Side-chain replacements in a minibinder against carboxymethylenebutenolidase

The target is carboxymethylenebutenolidase from Hyphomicrobiales.

Target sequence: MSITRRNLLIGAAIAASSTAQAQQDKSISMPVTAQRNAFKSGGKAIAVETFQGSGTSPRPTLLMLHGADGLSYNSQYREAARDVAAAGYQVHLVHYLDRTGERRASFSTLFQNFMPWMSTVQDALTFAANHPGANPGRIGIVGISLGAALGLAVSSTDPRVKALVNYFGPLPQGAIATTSRLPPTLVLHGSADPIVPVANAYAVEALLRQQNVPHEVKVYPGQGHGFRGAAEEDATRRALAFLQRHLAGNTASMGSGPLSVDG

Starting binder sequence: SEEIEALRKMLPGLREAYARLGPEFKPGLRRLIAMVEEVLANPDLGPEERQRRIREIRRADSRLARKFYNPDGSQ

Backbone model:
């Protein structure tokens, strides 16, 4: 039984097969750098992989929150983080399972560890706000599956989160603050998701409507717990457009590194 | 001993959930925490009785998890 079998996917990054020969732009486009950092949470050292492209600081910042599969067995989270960083974001891929000493989350620990993980994501917001090159007023979350549930919960209690992208996450009803307002939120979900039923996307939509929060919801017919093909590409396009509208604002800070779909 | 350490590791998260989650979770969490504490406080339990209690703990945890992620069980 694998809770992680299809936990993935931020789209066009997987199309490594399609861009063998990207044309090189003569502009001053520099490669994305990756740096390991750490912060303390609950007495534990929490690893963070920070991805940043060339361009000017300060930058809008994203916490990227992986699914239950963790970061040891799936390189696609790092590939996605690089692509988002190339679009002008400072991206922190947060190793929040370090809080509980797991390489991946099992079904038997998803409830008991949720609050410690939620606290660690809140500590990651502090780390991100203080990291060199950050704009503390422009921090968002991209969450995938379990990470989307954590993103919803943290965003409902922490006003530092200015935009949320929810990739097929369950609504953690017990952890949603009733007195707070979620930030602008994008929900992306497959109609045939056998792990997190699509009813969760509609429950999140209902919550956002009740709060009168800017939001977009896209349900992909026939897609499961992860998107393939055109749905994957569309989800990536929607996520980046949403982040541009609600987090980055004017694109002057992103102008040196095009989001490449120019094949 | 791995089982005992796993139970010990459960408590901080369960106590945090007890403090922060709504009143509909409090009775189940109180009972689950008590079940874990009782196993930890009784090192003289025989292996079979300890395993029986650990299975009960797992079932109680699973019921709370379903309520937390799927409140009405219809999803």

Every structure and outcome described here is computed, and none comes from a binding experiment.

The first design makes the binder replacements P12A and Y69F. P12, in helix 1, has no lasting contact with the target. Y69, in helix 3, lies against target L110, F114 and P170 and forms a hydrogen bond to the L110 backbone. Relative to the starting design, the modelled interface deteriorates sharply, and no reliable binding arrangement emerges. Phenylalanine lacks the hydroxyl for that bond, but removing a proline may also reshape helix 1, so either replacement could contribute. The starting design remains the running best.

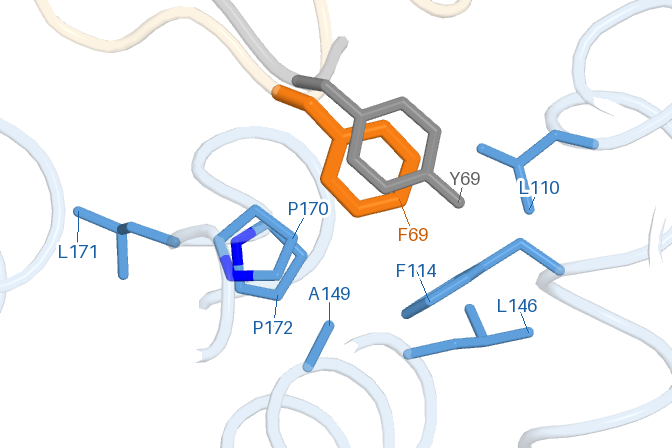
Y69F beside target L110, F114 and P170, with the old side chain gray, the new one orange and target residues blue. Each close-up shows one of several predicted models, with close polar atoms joined by dashes; a bond that most other predictions lack is treated as absent in the text.

The next design combines E16K and L64A. E16, in helix 1, touches target M115 and hydrogen-bonds to S119, while L64, in helix 3, rests on target F111. The modelled interaction gets much weaker. The binder sits differently, with K16 against target F111 and A64 against F107. Reversing a charge and shortening a hydrophobic side chain could each unsettle the original arrangement.

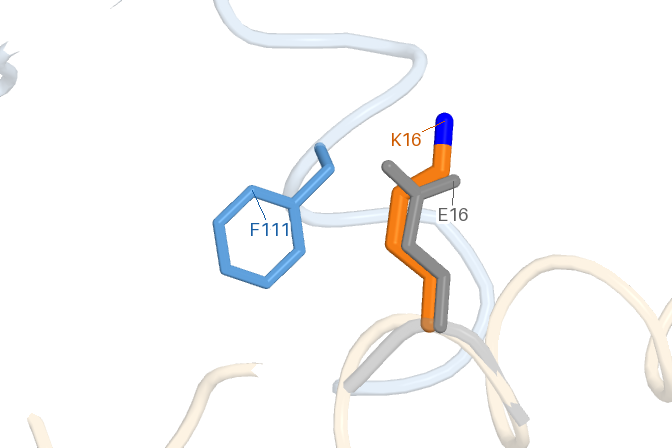
E16K near target F111, with the earlier binder superimposed.

R8E and L21T are introduced together. R8, in helix 1, makes no consistent target contact, whereas L21, in the loop after that helix, lies across target F111 and M115. This design is far inferior by the score, and its position on the target is uncertain. Small, polar threonine is probably a poor cover for two hydrophobic side chains, although the charge reversal may matter too.

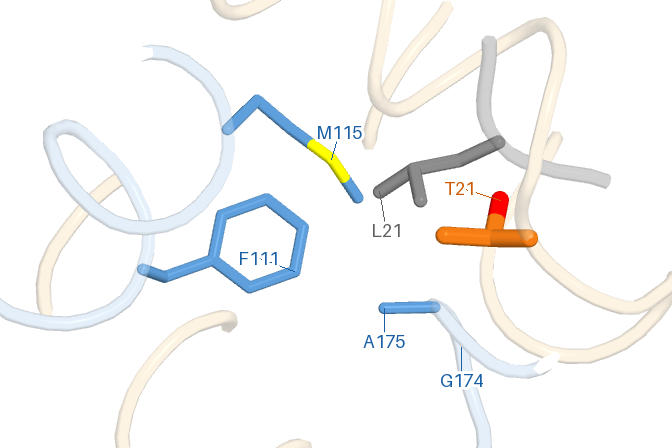
L21T with target F111 and M115.

Y69F is now made alone, removing only the hydroxyl from the tyrosine that bonds to the backbone of target L110. The modelled interface deteriorates, though less than when P12A accompanies it, which suggests that P12A adds a cost in that pair. F69 still meets target F114 and P170 and also reaches P172, but both the bond and the packing with L110 disappear. The hydroxyl appears to tether the ring by satisfying a backbone group on an otherwise hydrophobic surface.

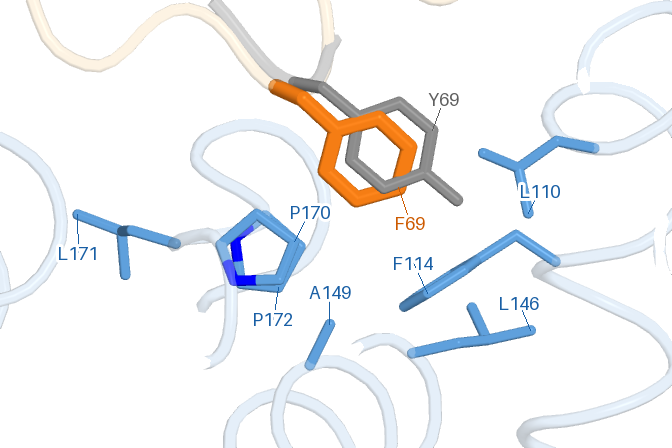
Y69F among target L110, F114, P170 and P172.

Y69L puts an aliphatic side chain in place of the same ring, which spans target L110, F114 and P170. A large weakening of the modelled interaction follows. L69 touches L110 and P170 but misses F114 and offers no side-chain hydrogen bond. Elsewhere, binder E16 and R20 lose their bonds to target S119, binder A17 meets target F111, and binder F25 moves from target G174 to Q173. Binder K9 also approaches the like charge of target K44. Since leucine fares worse than phenylalanine, the aromatic ring seems to matter in its own right.

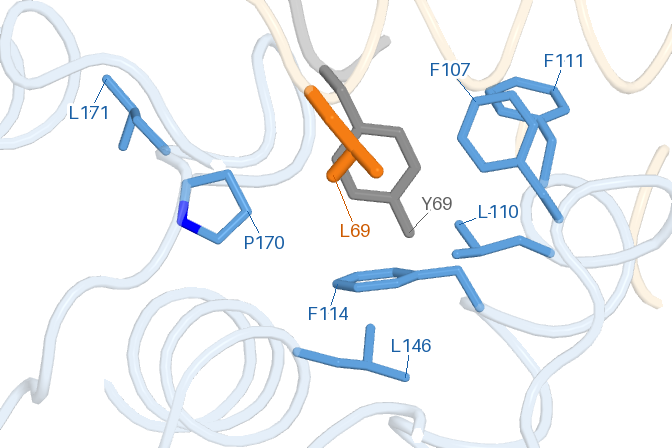
Y69L with target L110, F114 and P170.

Another design pairs F68H with Y69D, changing the neighbouring aromatics of helix 3. F68 contacts target F111, F114, P172, G174 and A175, and its backbone hydrogen-bonds to that of Q173. Y69 covers the adjoining patch at target L110 and P170. The modelled interface deteriorates severely, leaving no dependable placement of the binder. A polar ring and a carboxylate are likely to be costly to bury on this largely nonpolar surface.

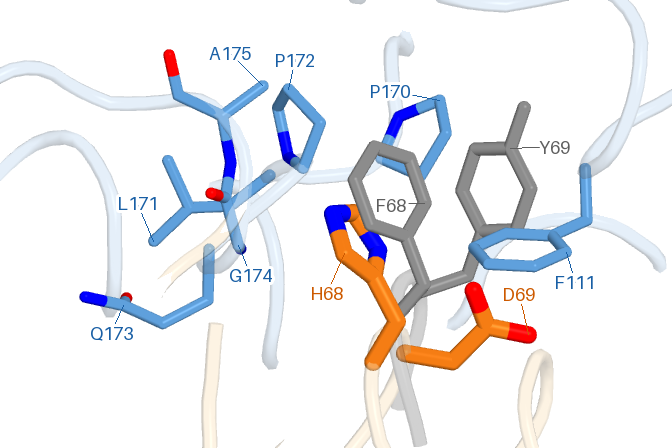
F68H and Y69D near target F111, P170 and P172, with the variant superimposed on the earlier design.

E16A alone trims away the glutamate that touches target M115 and bonds to S119. By the score, the design is greatly inferior, and the prediction does not settle on a binding arrangement. Alanine can neither reach as far along M115 nor accept the hydrogen bond, so a long polar side chain seems useful here. The result does not separate packing from bonding or charge.

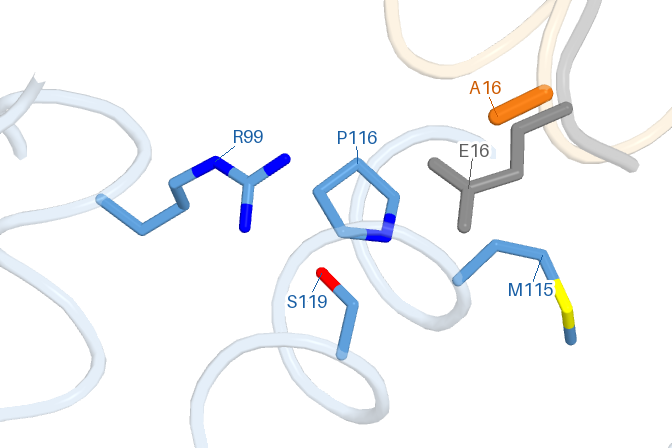
E16A beside target M115 and S119.

A65W replaces a helix 3 alanine whose methyl group touches target F111. The modelled interaction becomes far weaker, with no trustworthy complex to inspect. The helix probably passes too close to the target here to admit an indole ring.

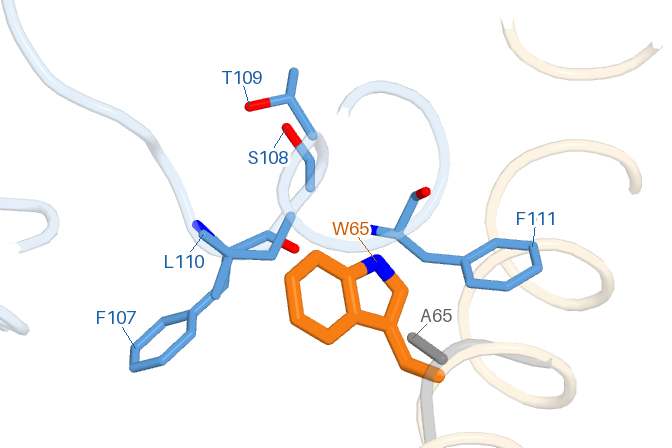
A65W near target F107, L110 and F111, with the variant superimposed on the earlier design.

L21Y and F68A change residues that share target F111. Loop residue L21 also touches target M115, while F68 extends to target F114 and the loop from P172 to A175. The modelled interface deteriorates greatly, and the binder cannot be placed with assurance. Alanine would leave a cavity where the ring lies, and tyrosine may crowd the loop, but their effects cannot be separated.

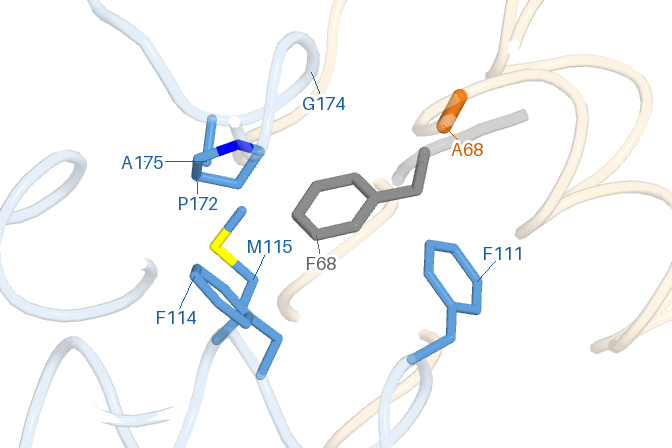
F68A with target F111, F114 and P172, with the variant superimposed on the earlier design.

Y69D is next made by itself, at the tyrosine that covers target L110, F114 and P170. It proves far inferior by the score and yields no reliable arrangement. This replacement is therefore damaging even without F68H. Polarity evidently cannot stand in for tyrosine: aspartate is short, lacks the ring and would bring a charge into hydrophobic surroundings.

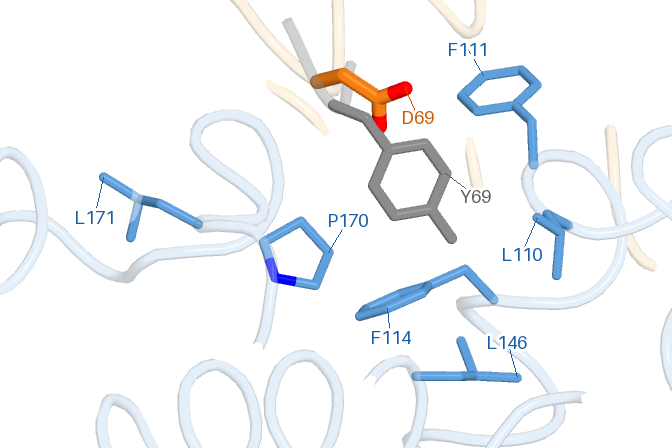
Y69D among target L110, F114 and P170, with the variant superimposed on the earlier design.

L64V shortens by one carbon the helix 3 leucine that rests on target F111. The modelled interaction gets markedly weaker, and the binder's position becomes uncertain. Valine is still hydrophobic, but it has less reach, and its branching next to the backbone is less suited to a helix. Either property could disturb the fit around F111.

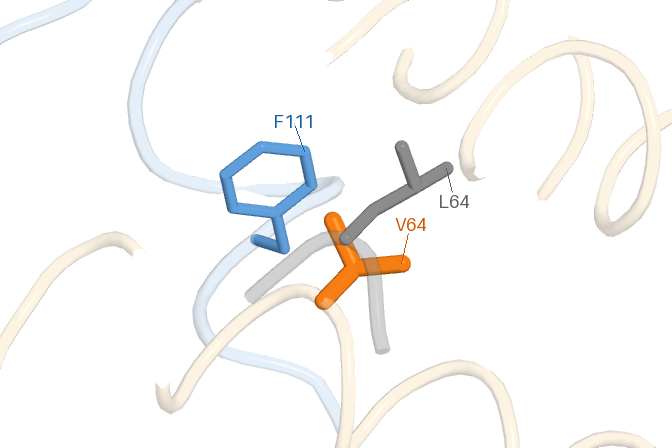
L64V beside target F111.

M10T is combined with F68Y. M10, in helix 1, touches target Q112, and F68 sits between target F111, F114 and the loop around P172. The result is a steep deterioration of the modelled interface, with no convincing placement. Threonine may fall short of Q112, or the added hydroxyl may find neither room nor a partner; the pair does not show which.

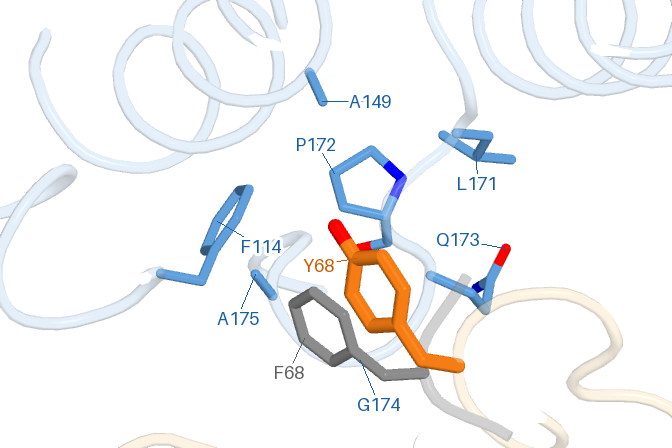
F68Y with target F114, P172 and A175, with the variant superimposed on the earlier design.

E16Q and L64D alter the glutamate at target M115 and S119 and the leucine on target F111. The design is inferior by the score, though less so than the E16K and L64A pair. Again the binder is repositioned, with Q16 on target F111 and D64 on F107. Aspartate is an unlikely substitute for leucine against an aromatic ring, but with the whole arrangement changed, the contacts do not explain the milder loss.

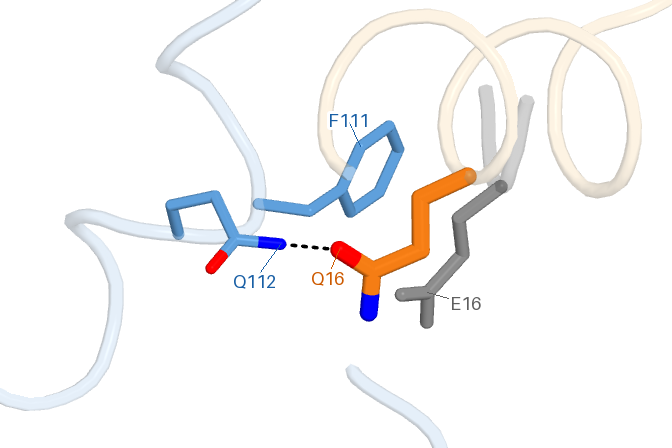
E16Q near target F111 and Q112, with the earlier binder superimposed.

A60V enlarges a helix 3 alanine that has no regular contact with the target. The modelled interface improves on that of the starting design. V60 does not engage the target either, but binder F25 gains contacts with target F111 and Q173, and binder F68 now packs against Q173. The effect seems indirect, perhaps through a change in packing within the binder that adjusts these rings. A60V is carried forward, and this design becomes the running best.

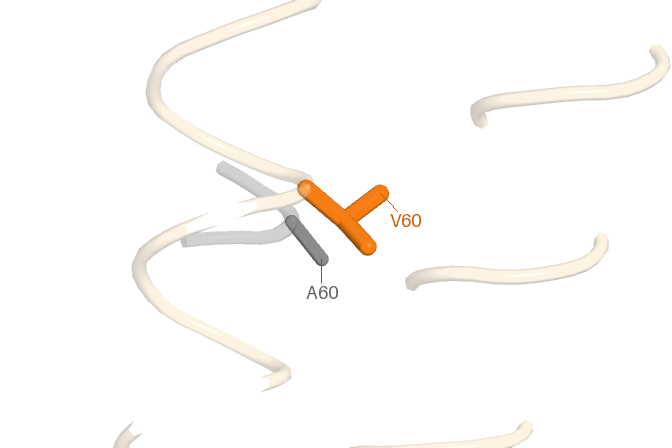
A60V, with no target residue near enough to be drawn.

R31E and P71L are added to that design. R31, in helix 2, has no persistent target contact, while P71, in the loop after helix 3, touches target A199 and N200. The modelled interaction gets stronger. E31 stays clear of the target, and L71 lies against target F107, which binder A65 now touches too. Binder N70 gains packing with target Q173 and a backbone hydrogen bond to N200. Binder E16 loses its bond to target S119, so that bond is not indispensable here. Replacing proline may free the tail to cover F107, although R31E could also contribute. Both replacements join A60V in the running best.

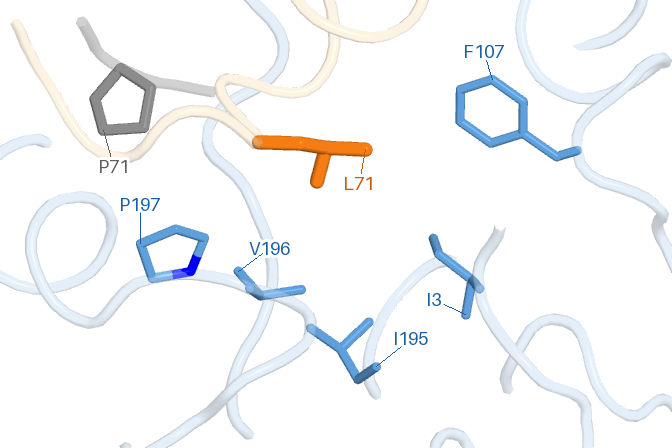
P71L near target F107, I195 and P197, with the earlier binder superimposed.

E24K and L29M then change two residues of helix 2. E24 only grazes target Q173 and G174, and L29 contacts target F111. Compared with the running best, the modelled interface deteriorates substantially. Yet K24 touches and hydrogen-bonds to Q173, and M29 keeps the contact with F111. These contacts do not account for the loss, and they show that an added hydrogen bond need not make a better design. Neither replacement is kept.

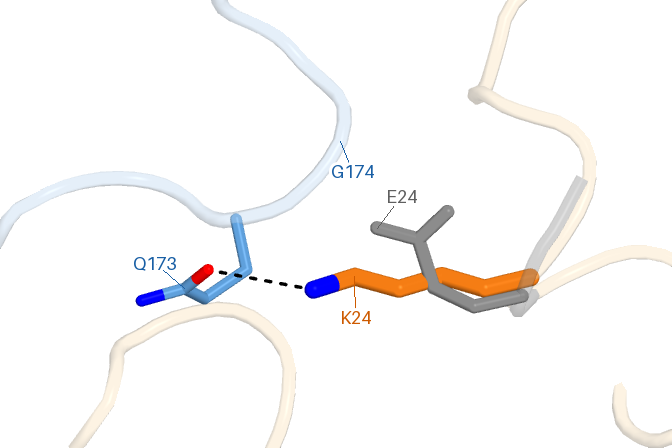
E24K beside target Q173 and G174.

A65L enlarges the helix 3 alanine that, in the running best, touches target F107 and F111. The modelled interaction gets weaker. L65 retains both contacts and adds target L110, but binder L71 loses its contact with F107. The leucines may compete for space, and together with A65W this suggests that position 65 is best kept small. The replacement is not kept.

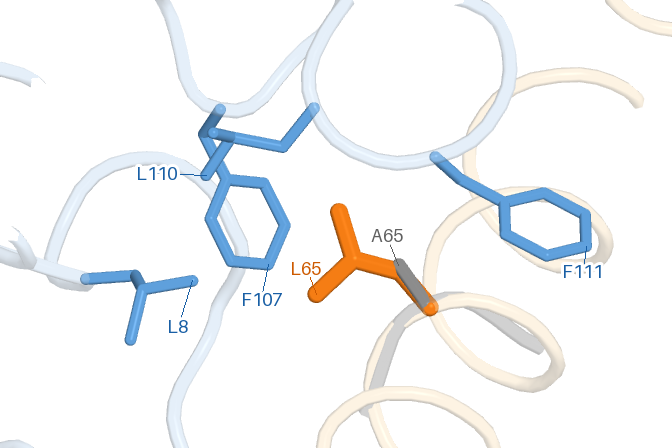
A65L with target F107, L110 and F111.

The best design overall carries R31E, A60V and P71L. It is far superior to the starting design by the score, and its interface is predicted with confidence.

Final binder sequence: SEEIEALRKMLPGLREAYARLGPEFKPGLRELIAMVEEVLANPDLGPEERQRRIREIRRVDSRLARKFYNLDGSQ

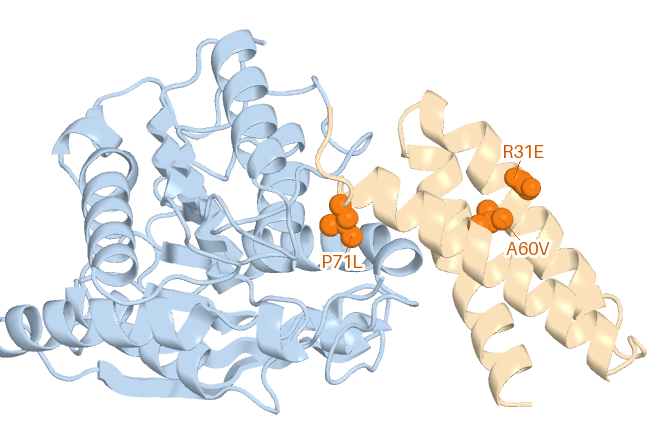
The final complex, with the target pale blue, the binder pale orange and the side chains that differ from the start as orange spheres.

The predictions favor a close-fitting hydrophobic surface around target F111, supplied by binder L14, L21, F25, L29, L64, A65 and F68. Within it, they favor leucine at 64 and a small residue at 65. Phenylalanine at 68 and leucine at 21 also appear worth keeping, though both are only replaced alongside other residues. The clearest preference is tyrosine at 69, whose ring meets target L110, F114, L146 and P170 while its hydroxyl bonds to the L110 backbone.

At the margins, the predictions favor glutamate over alanine at binder position 16, beside target M115. The best design also has binder R20 bonded to target S119, binder N70 bonded to target N200, and the backbones of binder G22 and F68 bonded to target G174 and Q173, respectively. Valine at 60 helps without touching the target, and leucine at 71, paired with glutamate at 31, extends the hydrophobic cover to target F107. The changes to avoid are bulk at 65, shorter or charged side chains at 64 and 69, and loss of the tyrosine hydroxyl.